Side-chain replacements in a minibinder against a DUF2383 protein

The target is a bacterial DUF2383 domain-containing protein.

Target sequence: MIATDPTIDICNELLRGEVSAVETYTQAIEAFDDNRVDLELERIRGNHQQNVYELQKLAAELGAEPSTGSGVWGGFVQALEGAATLFGESPALRILQAGESHGISQYENALANEDVTPEFKTLIRKTLLPHLSTHLIELQQRRDRVN

Starting binder sequence: MSEEEREELIESFAKNIVDIGKIVGFDLDEEELKEIFEDVDFENLLKGLKFFVKKLKKRTKSVPNPEEFESLLDELEDLLS

In silico complex, binder last:
């Protein structure tokens, strides 16, 4: 087995999660944006897109090929969110929250991982993870308005 | 269908979807899924879950453990019929 930098593997795993988030928010926006622009969901999607850019940049700096898609995992989440939009706006928002919670756990696992570099942990703490924590609050506030 | 029968079916849906998620590495909260499904119009719930099955059956060969994945999808499809 060729030894690989564990930071590269973790970076690409998180990147796939963020690409999945962009795809999933796009589904929600398209499902519920027939008659108006959903600036809140578009901004949240934009935050995930920014996280994608940061993780792609980190992967490249580490000499790795950045993952380009969300893979099988993203396919599952897209199928689930697609179904959720058929259930209604509140269920769709709850699935988006579940995705954010999953992403938070992934980032927290990376922060606890001794193989992750201090530079990557700093990026997570200062830039990547705070977006997701804020999204949970924003999505809950939106659910309260929809219900 | 009685409310008890509907609730039992919703529990089966949630457990099955959690099991499918585990195959791809997405840990879902079974209780949260049950709450979501309980709040949905039952006809729309069935439509949405049929959509879910249809979308994932297109991907069965690319997943980890595709035989188990397909078996769980078939089980969910049977529950929906």
């Amino acid at each position: 087995m060729i030894a690989t930098d564990p930071t590269i593997d973790i970076c690409n795993e998180l990147l796939r999660g963020e690409v999945s988030a962009v795809e999933t928010y796009t589904q929600a926006i398209e499902a519920f944006d027939d008659n108006r622009v959903d600036l809140e969901l578009e901004r949240i999607r934009g935050n995930h897109q920014q996280n994608v850019y940061e993780l792609q940049k980190l992967a490249a700096e580490l000499g790795a090929e950045p993952s380009t898609g969300s893979g099988v995992w993203g396919g599952f989440v897209q199928a689930l969110e697609g179904a959720a939009t058929l259930f209604g706006e509140s269920p769709a928002l709850r699935i988006l929250q579940a995705g954010e919670s999953h992403g938070i756990s992934q980032y927290e696992n990376a922060l606890a991982n001794e193989d992750v570099t201090p530079e990557f942990k700093t990026l997570i703490r200062k830039t990547l993870l705070p977006h997701l924590s804020t999204h949970l609050i924003e999505l809950q506030q939106r659910r309260d308005r929809v219900n | 269908m009685s409310e008890e029968e509907r609730e039992e079916l919703i529990e089966s849906f949630a457990k099955n979807i959690v099991d499918i998620g585990k195959i791809v590495g997405f840990d879902l909260d079974e209780e949260e899924l049950k709450e979501i499904f309980e709040d949905v119009d039952f006809e729309n719930l069935l439509k949405g879950l049929k959509f879910f099955v249809k979308k994932l059956k297109k991907r069965t060969k690319s997943v980890p453990n595709p035989e188990e994945f397909e078996s769980l999808l078939d089980e969910l499809e049977d529950l929906l019929s």

All structures and binding changes described here are computed predictions, and none has been measured in the lab.

The first variant makes the binder replacements Gly25→Ala, Phe26→Val and Leu49→Gly, and the modelled interaction gets weaker than in the starting design. Phe26 sits in the loop after helix 1, its ring lying against the target's Trp73, Phe76, Val77 and His102. Valine keeps Trp73 and Phe76 but falls short of the others. Ala25 preserves the backbone hydrogen bond to Trp73, while Gly49, in helix 3, all but gives up the leucine's contact with the target's Phe87. Lost nonpolar packing at either site is a plausible cause, and the starting design remains the running best.

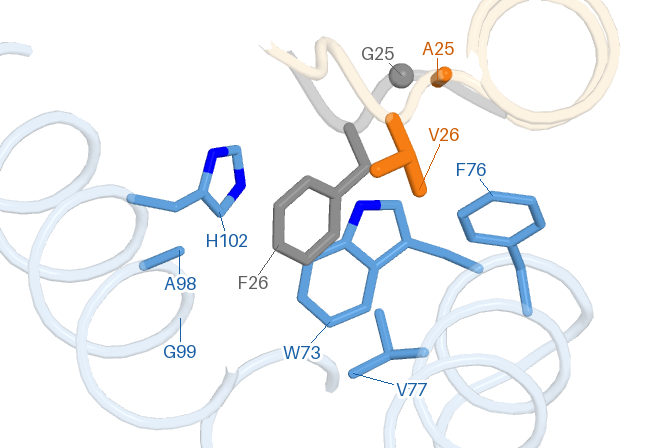
Phe26→Val and Gly25→Ala, with old side chains in gray, new ones in orange, and target residues including Trp73, Phe76, Val77 and His102 in blue. Dashes in these pictures mark polar contacts in a single prediction; the discussion ignores those that don't recur across predictions.

Glu32→Asp, Leu45→Trp and Arg59→Val are together computed to be unfavorable. Asp32, in helix 2, still forms a salt bridge with the target's Arg94, and Trp45, in helix 3, rests on the target's Phe87 as the leucine did. The visible loss is further along helix 3, where the long arginine covered the target's Gly75 and the short valine only grazes it. That may be the cost, and new contacts from the binder's Ile36 and Phe51 do not rescue the variant.

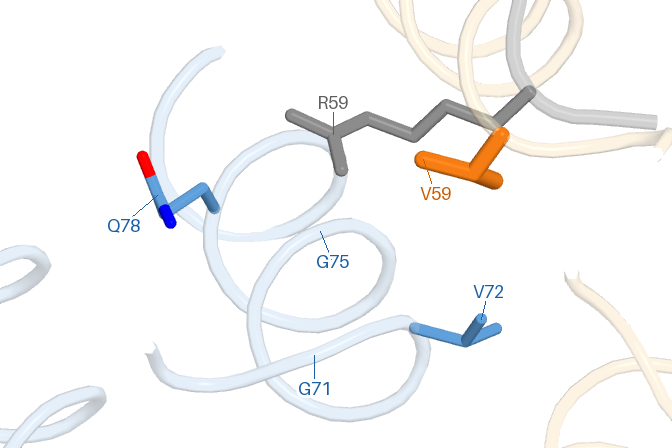
Arg59→Val beside the target's Gly71, Val72, Gly75 and Gln78.

With Ile17→Glu, Gly25→Ala and Leu49→Asn, the modelled interaction gets much weaker. The binder cannot be placed reliably, so there are no new contacts to read. In the running best, Ile17 of helix 1 lies at the edge of the target's Phe76 and Leu80, and Leu49 meets its Phe87. A carboxylate and an amide are probably poor fits for such oily surroundings, and could also disturb the binder's own fold.

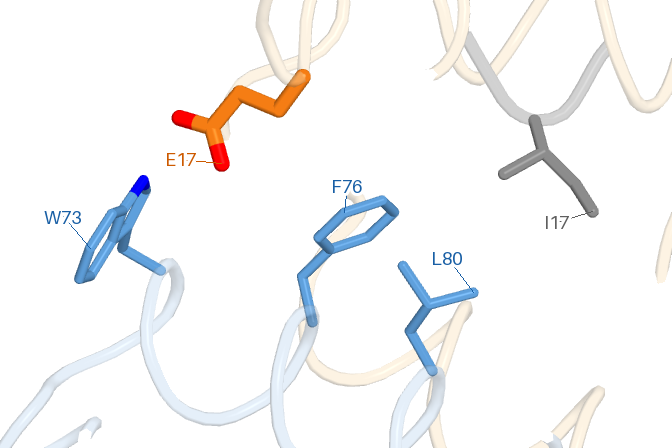
Ile17→Glu, laid onto the earlier design's pose, near the target's Trp73, Phe76 and Leu80.

The next variant pairs Phe26→His with Val40→Tyr and is computed to be strongly unfavorable. Again no dependable complex emerges. Histidine brings a smaller, more polar ring to the hydrophobic patch around the target's Trp73, while tyrosine adds bulk in the loop after helix 2, where a compact valine met the target's Phe87. Either could be responsible.

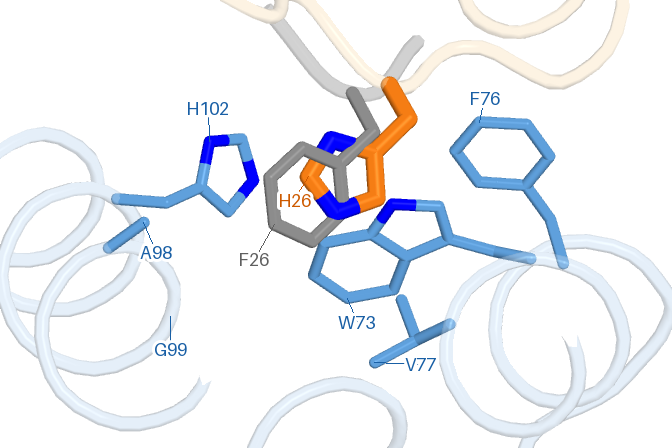
Phe26→His among the target's Trp73, Phe76, Val77 and His102.

Combining Phe26→Met with Glu35→Trp weakens the modelled interaction. Methionine is hydrophobic, but like valine it holds the target's Trp73 and Phe76 while letting go of Val77 and His102. In helix 2, Trp35 gives up the glutamate's salt bridge to the target's Arg94 and finds no lasting partner. The effects cannot be separated, though a flexible chain at position 26 appears to cover this patch less well than a flat ring.

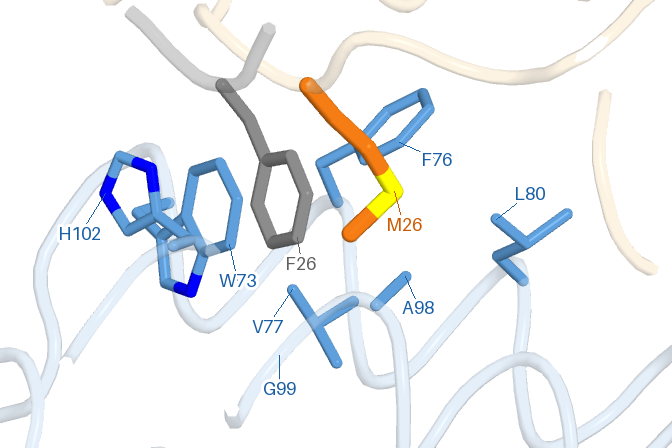
Phe26→Met with the target's Trp73, Phe76, Val77, Leu80 and His102.

A variant carrying Val24→Pro, Phe26→His and Phe51→Ile is computed to be unfavorable. Pro24 keeps the valine's contacts with the target's Val72 and Phe76, although proline may strain the end of helix 1. His26 reaches the target's Trp73, Phe76 and His102 but misses Val77, and the binder's Leu28 comes away from the target's Leu80. In helix 3, Phe51 lay across the target's Gly82, Ala83 and Leu86, whereas isoleucine only brushes Leu86. Glycine and alanine leave a shallow stretch on a helix, which a broad ring probably fills better than a branched side chain.

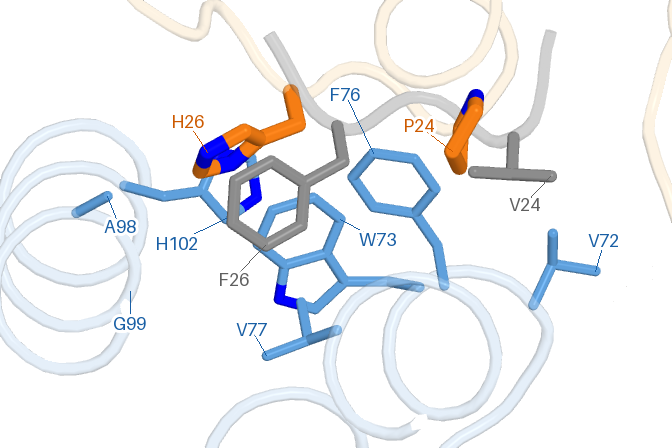
Phe26→His and Val24→Pro near the target's Val72, Trp73, Phe76, Val77 and His102.

After Ile17→Val, Asp27→Ile and Leu49→Ala, the modelled interaction is far weaker. The prediction settles on no trustworthy arrangement. Ile17 and the loop residue Asp27 had only glancing contacts with the target, while Leu49 sat against its Phe87. Glycine, asparagine and alanine at position 49 have now all appeared in unfavorable variants, which suggests that the leucine's nonpolar bulk matters, although it is never replaced alone.

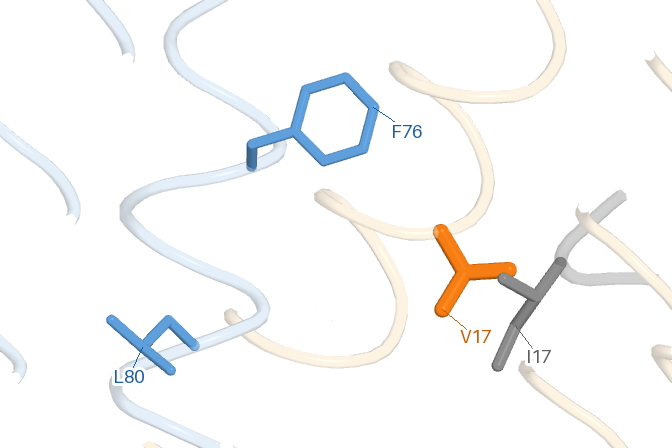
Ile17→Val beside the target's Phe76 and Leu80.

Leu45→Phe, Phe51→Asp and Phe52→Tyr, all in helix 3, are computed to be unfavorable. Phe45 stays on the target's Phe87. Asp51 retains the target's Leu86 but uncovers Gly82 and Ala83, and Tyr52 keeps the target's Phe76 and Ala79 but loses Leu80. The effects spread: the binder's Val24, Glu35 and Leu49 part from Val72, Arg94 and Phe87 respectively, while its Ile17 gains Leu80 and its Gly25 makes a backbone hydrogen bond to His102. A short, charged side chain on the nonpolar patch facing position 51 is a reasonable suspect, but too much shifts to be sure.

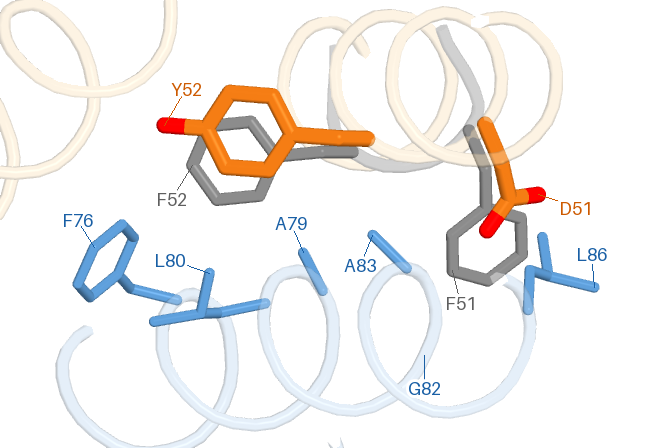
Phe52→Tyr and Phe51→Asp against the target's Phe76, Ala79, Leu80, Gly82, Ala83 and Leu86.

The replacements Gly21→Ile, Leu33→Gly and Arg59→Asn make the modelled interaction much weaker. The binder's position becomes uncertain, and the old contacts explain little. Gly21 in helix 1 and Leu33 in helix 2 only skimmed the target's Phe76 and Ile95 respectively, and Arg59 lay on its Gly75. Adding bulk at a glycine while stripping a leucine from a neighboring helix may upset the packing of the binder itself.

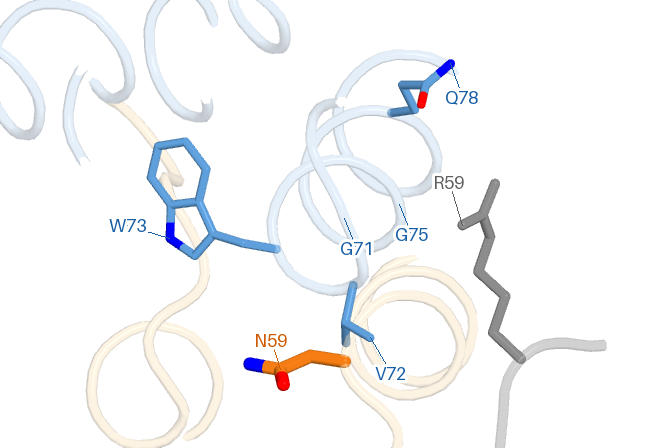
Arg59→Asn, laid onto the earlier design's pose, near the target's Val72, Gly75 and Gln78.

Leu28→Arg with Phe52→Asp is computed to be strongly unfavorable. Both original side chains, one from the first loop and one from helix 3, converged on the target's Phe76 and Leu80, and with both charged the prediction finds no reliable binding mode. Aspartate in place of Phe52 looks particularly costly, since it removes a ring and would bury a charge in the middle of the interface, but the pairing leaves that an inference.

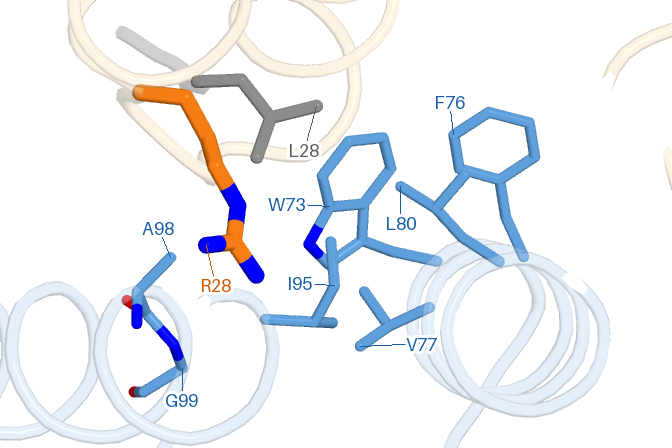
Leu28→Arg with the target's Phe76, Leu80, Ile95 and Ala98.

When Ile17→Ala, Phe26→Ala and Leu56→Met are combined, the modelled interaction gets far weaker. Met56, in helix 3, reproduces the leucine's contacts with the target's Phe76 and Ala79, and Ala17 remains marginal. Ala26 still meets the target's Trp73 and Phe76 but cannot reach Val77 or His102. The binder's Leu28 and Leu49 also slip off Leu80 and Phe87, so the smaller side chains may loosen the interface well beyond their own sites.

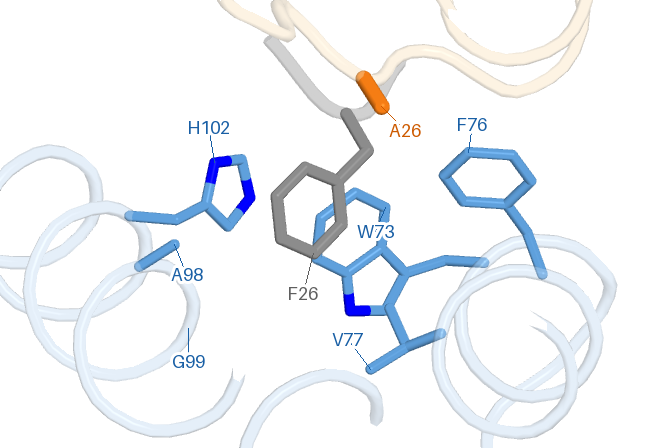
Phe26→Ala facing the target's Trp73, Phe76, Val77 and His102.

The next variant, Phe26→Tyr with Glu32→Leu, is computed to be favorable. Unlike the earlier replacements at position 26, tyrosine is seen to keep the whole footprint of phenylalanine on the target: Trp73, Phe76, Val77 and His102. Leu32 trades the salt bridge with the target's Arg94 for packing against the same residue, presumably along the nonpolar stem of the arginine, and the binder's Ile36 gains contact with Phe87. Keeping the large ring while extending the packing of helix 2 is a plausible explanation, though neither replacement can take the credit alone. Both are carried forward in the new running best.

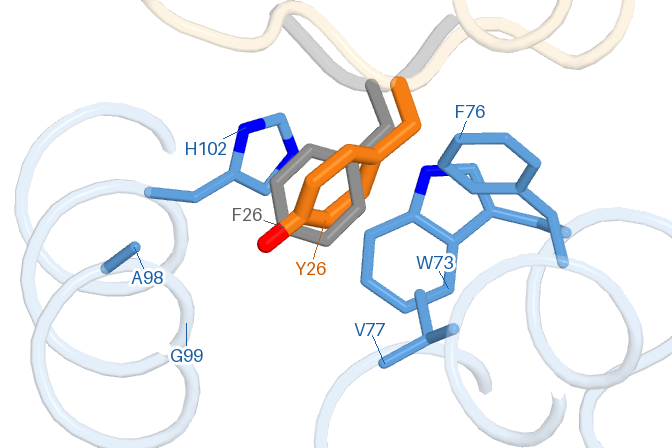
Phe26→Tyr among the target's Trp73, Phe76, Val77 and His102.

On that background, Ile20→Phe and Leu56→Phe weaken the modelled interaction. Phe20, in helix 1, meets the target's Phe76 just as isoleucine did. Phe56 keeps Phe76 but leaves Ala79 for the target's Val72 and Gly75, and the binder's Tyr26 picks up Gly99. These contacts do not explain the decline. Extra rings may crowd a region where the binder's Tyr26 and Phe52 already press on Phe76.

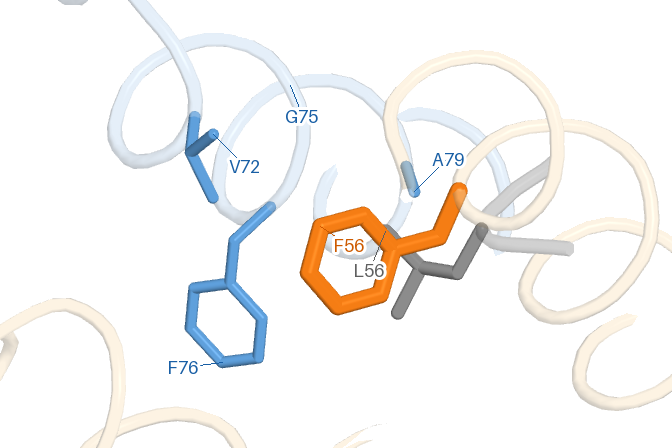
Leu56→Phe beside the target's Val72, Gly75, Phe76 and Ala79.

Arg59→Tyr and Ser62→Glu leave the modelled interaction essentially unchanged. Tyr59 covers the target's Gly75 and adds Val72, while Glu62, at the end of helix 3, grazes Val72 as the serine did. The binder's Phe51 gains Ala79, but its Val24 loses Trp73. The gains and losses may simply cancel, and neither replacement is kept.

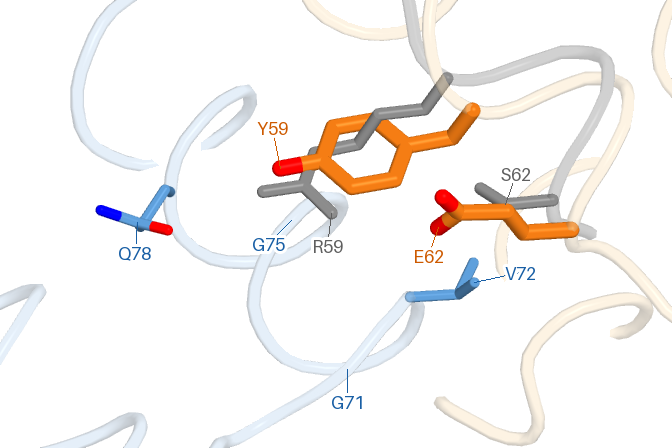
Arg59→Tyr and Ser62→Glu near the target's Gly71, Val72, Gly75 and Gln78.

Pairing Ser62→Glu with Asp39→Ser is computed to be about neutral. Position 39, in helix 2, has no persistent contact with the target as either residue. Glu62 now rests more fully on the target's Val72, but this peripheral contact seems to be worth little, and the running best stands.

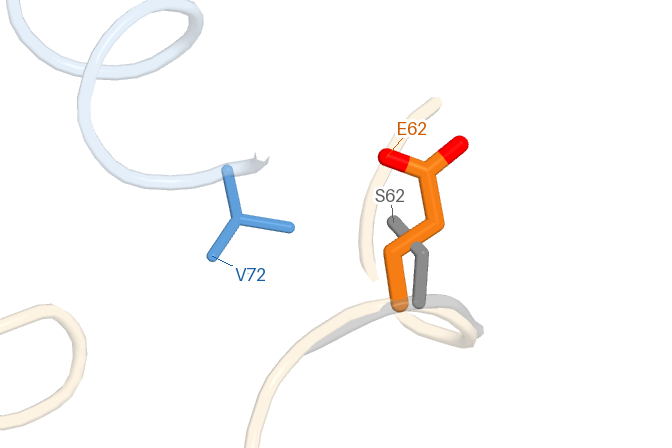
Ser62→Glu next to the target's Val72.

With Glu35→Gln and Phe37→Tyr, both in helix 2, the modelled interaction stays about the same. Gln35 makes a hydrogen bond to the target's Arg94 in place of the salt bridge, and Tyr37 keeps a ring on the target's Phe87, although the binder's Ile36 loses its contact there. The charge at position 35 therefore appears dispensable. These replacements are not carried forward.

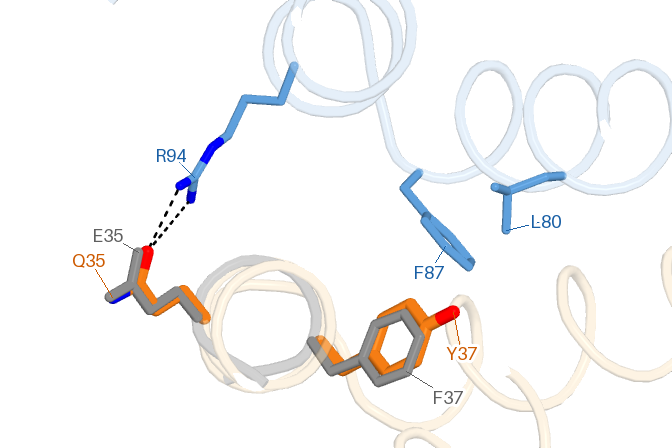
Phe37→Tyr and Glu35→Gln with the target's Leu80, Phe87 and Arg94.

Val40→Met, Leu45→Val and Val63→Leu are computed to be strongly unfavorable. Met40 still meets the target's Phe87, and Leu63, in the loop after helix 3, still meets its Val72. The shorter Val45, however, hardly reaches Phe87, and the binder's Ile36 and Leu49 both lose that ring. The likeliest reading is that the hydrophobic cup around Phe87 depends on closely matched side-chain sizes and opens when they change.

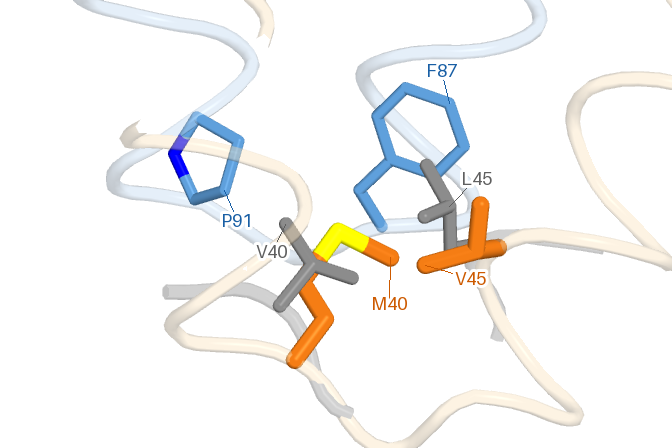
Val40→Met and Leu45→Val around the target's Phe87 and Pro91.

With Leu28→Glu, Phe51→Tyr and Arg59→Leu, the modelled interaction gets stronger. Tyr51 preserves the coverage of the target's Gly82, Ala83 and Leu86 that isoleucine and aspartate could not. Leu59 stays on the target's Gly75, offering an uncharged, helix-friendly side chain with more reach than valine. Glu28 withdraws from the target's Phe76 and Leu80 and only brushes Ala98, so its charge may escape burial. The binder's Tyr26 takes over the contact with Leu80 and releases His102, and the salt bridge from Glu35 to the target's Arg94 disappears. The contacts do not reveal which replacement drives the gain, and all three are kept.

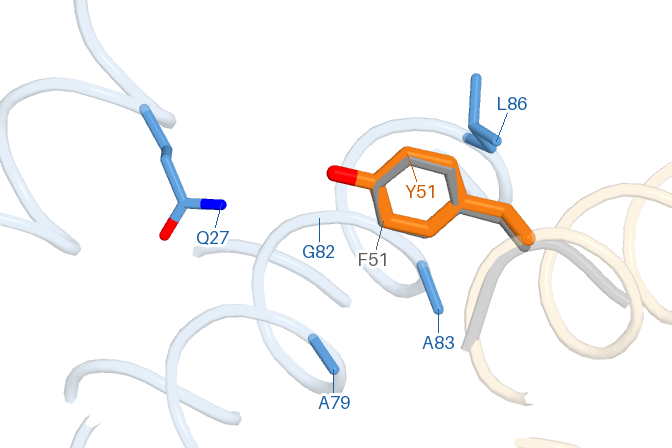
Phe51→Tyr against the target's Gln27, Ala79, Gly82, Ala83 and Leu86.

The best design overall thus carries Phe26→Tyr, Leu28→Glu, Glu32→Leu, Phe51→Tyr and Arg59→Leu. Its modelled interaction is far stronger than that of the starting design, and its interface is predicted with confidence.

Final binder sequence: MSEEEREELIESFAKNIVDIGKIVGYDEDEELLKEIFEDVDFENLLKGLKYFVKKLKKLTKSVPNPEEFESLLDELEDLLS

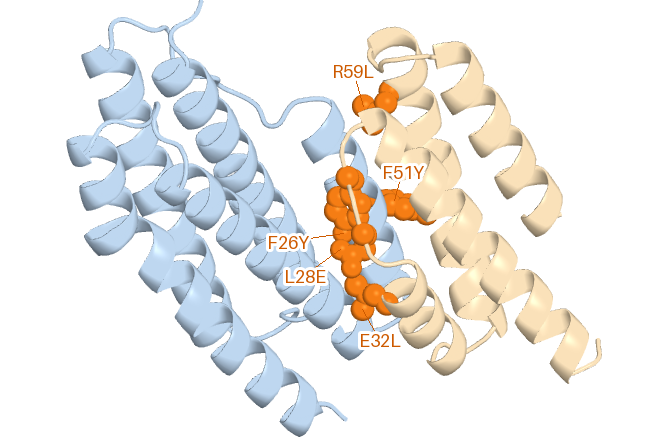
The whole final complex, with the target in pale blue, the binder in pale orange and the side chains that differ from the start as orange spheres.

The predictions favor a largely nonpolar binder face along the target's helical surface from Val72 to Phe87. At binder position 26 they favor phenylalanine or tyrosine, spanning the target's Trp73, Phe76 and Val77, beside a backbone hydrogen bond from position 25 to Trp73. A similar ring suits position 51, over the target's Gly82, Ala83 and Leu86. The binder's Ile20, Val24, Phe52 and Leu56 enclose the target's Phe76, while its Ile36, Phe37, Val40, Leu45 and Leu49 cup Phe87. Leucines fit at positions 32 and 59, and the best design manages without salt bridges to the target's Arg94 or a hydrophobic residue at binder position 28.

Because the replacements always come in groups, each preference is an inference. Within that limit, the predictions argue against giving up the large rings at binder positions 26, 51 and 52, shortening Leu45 or Leu49, adding rings at positions 20 and 56 together, or placing charges where they would be buried. They also favor leaving the binder's Ile17, Gly21 and Leu33 alone, since these touch the target only lightly but may hold the binding helices in shape.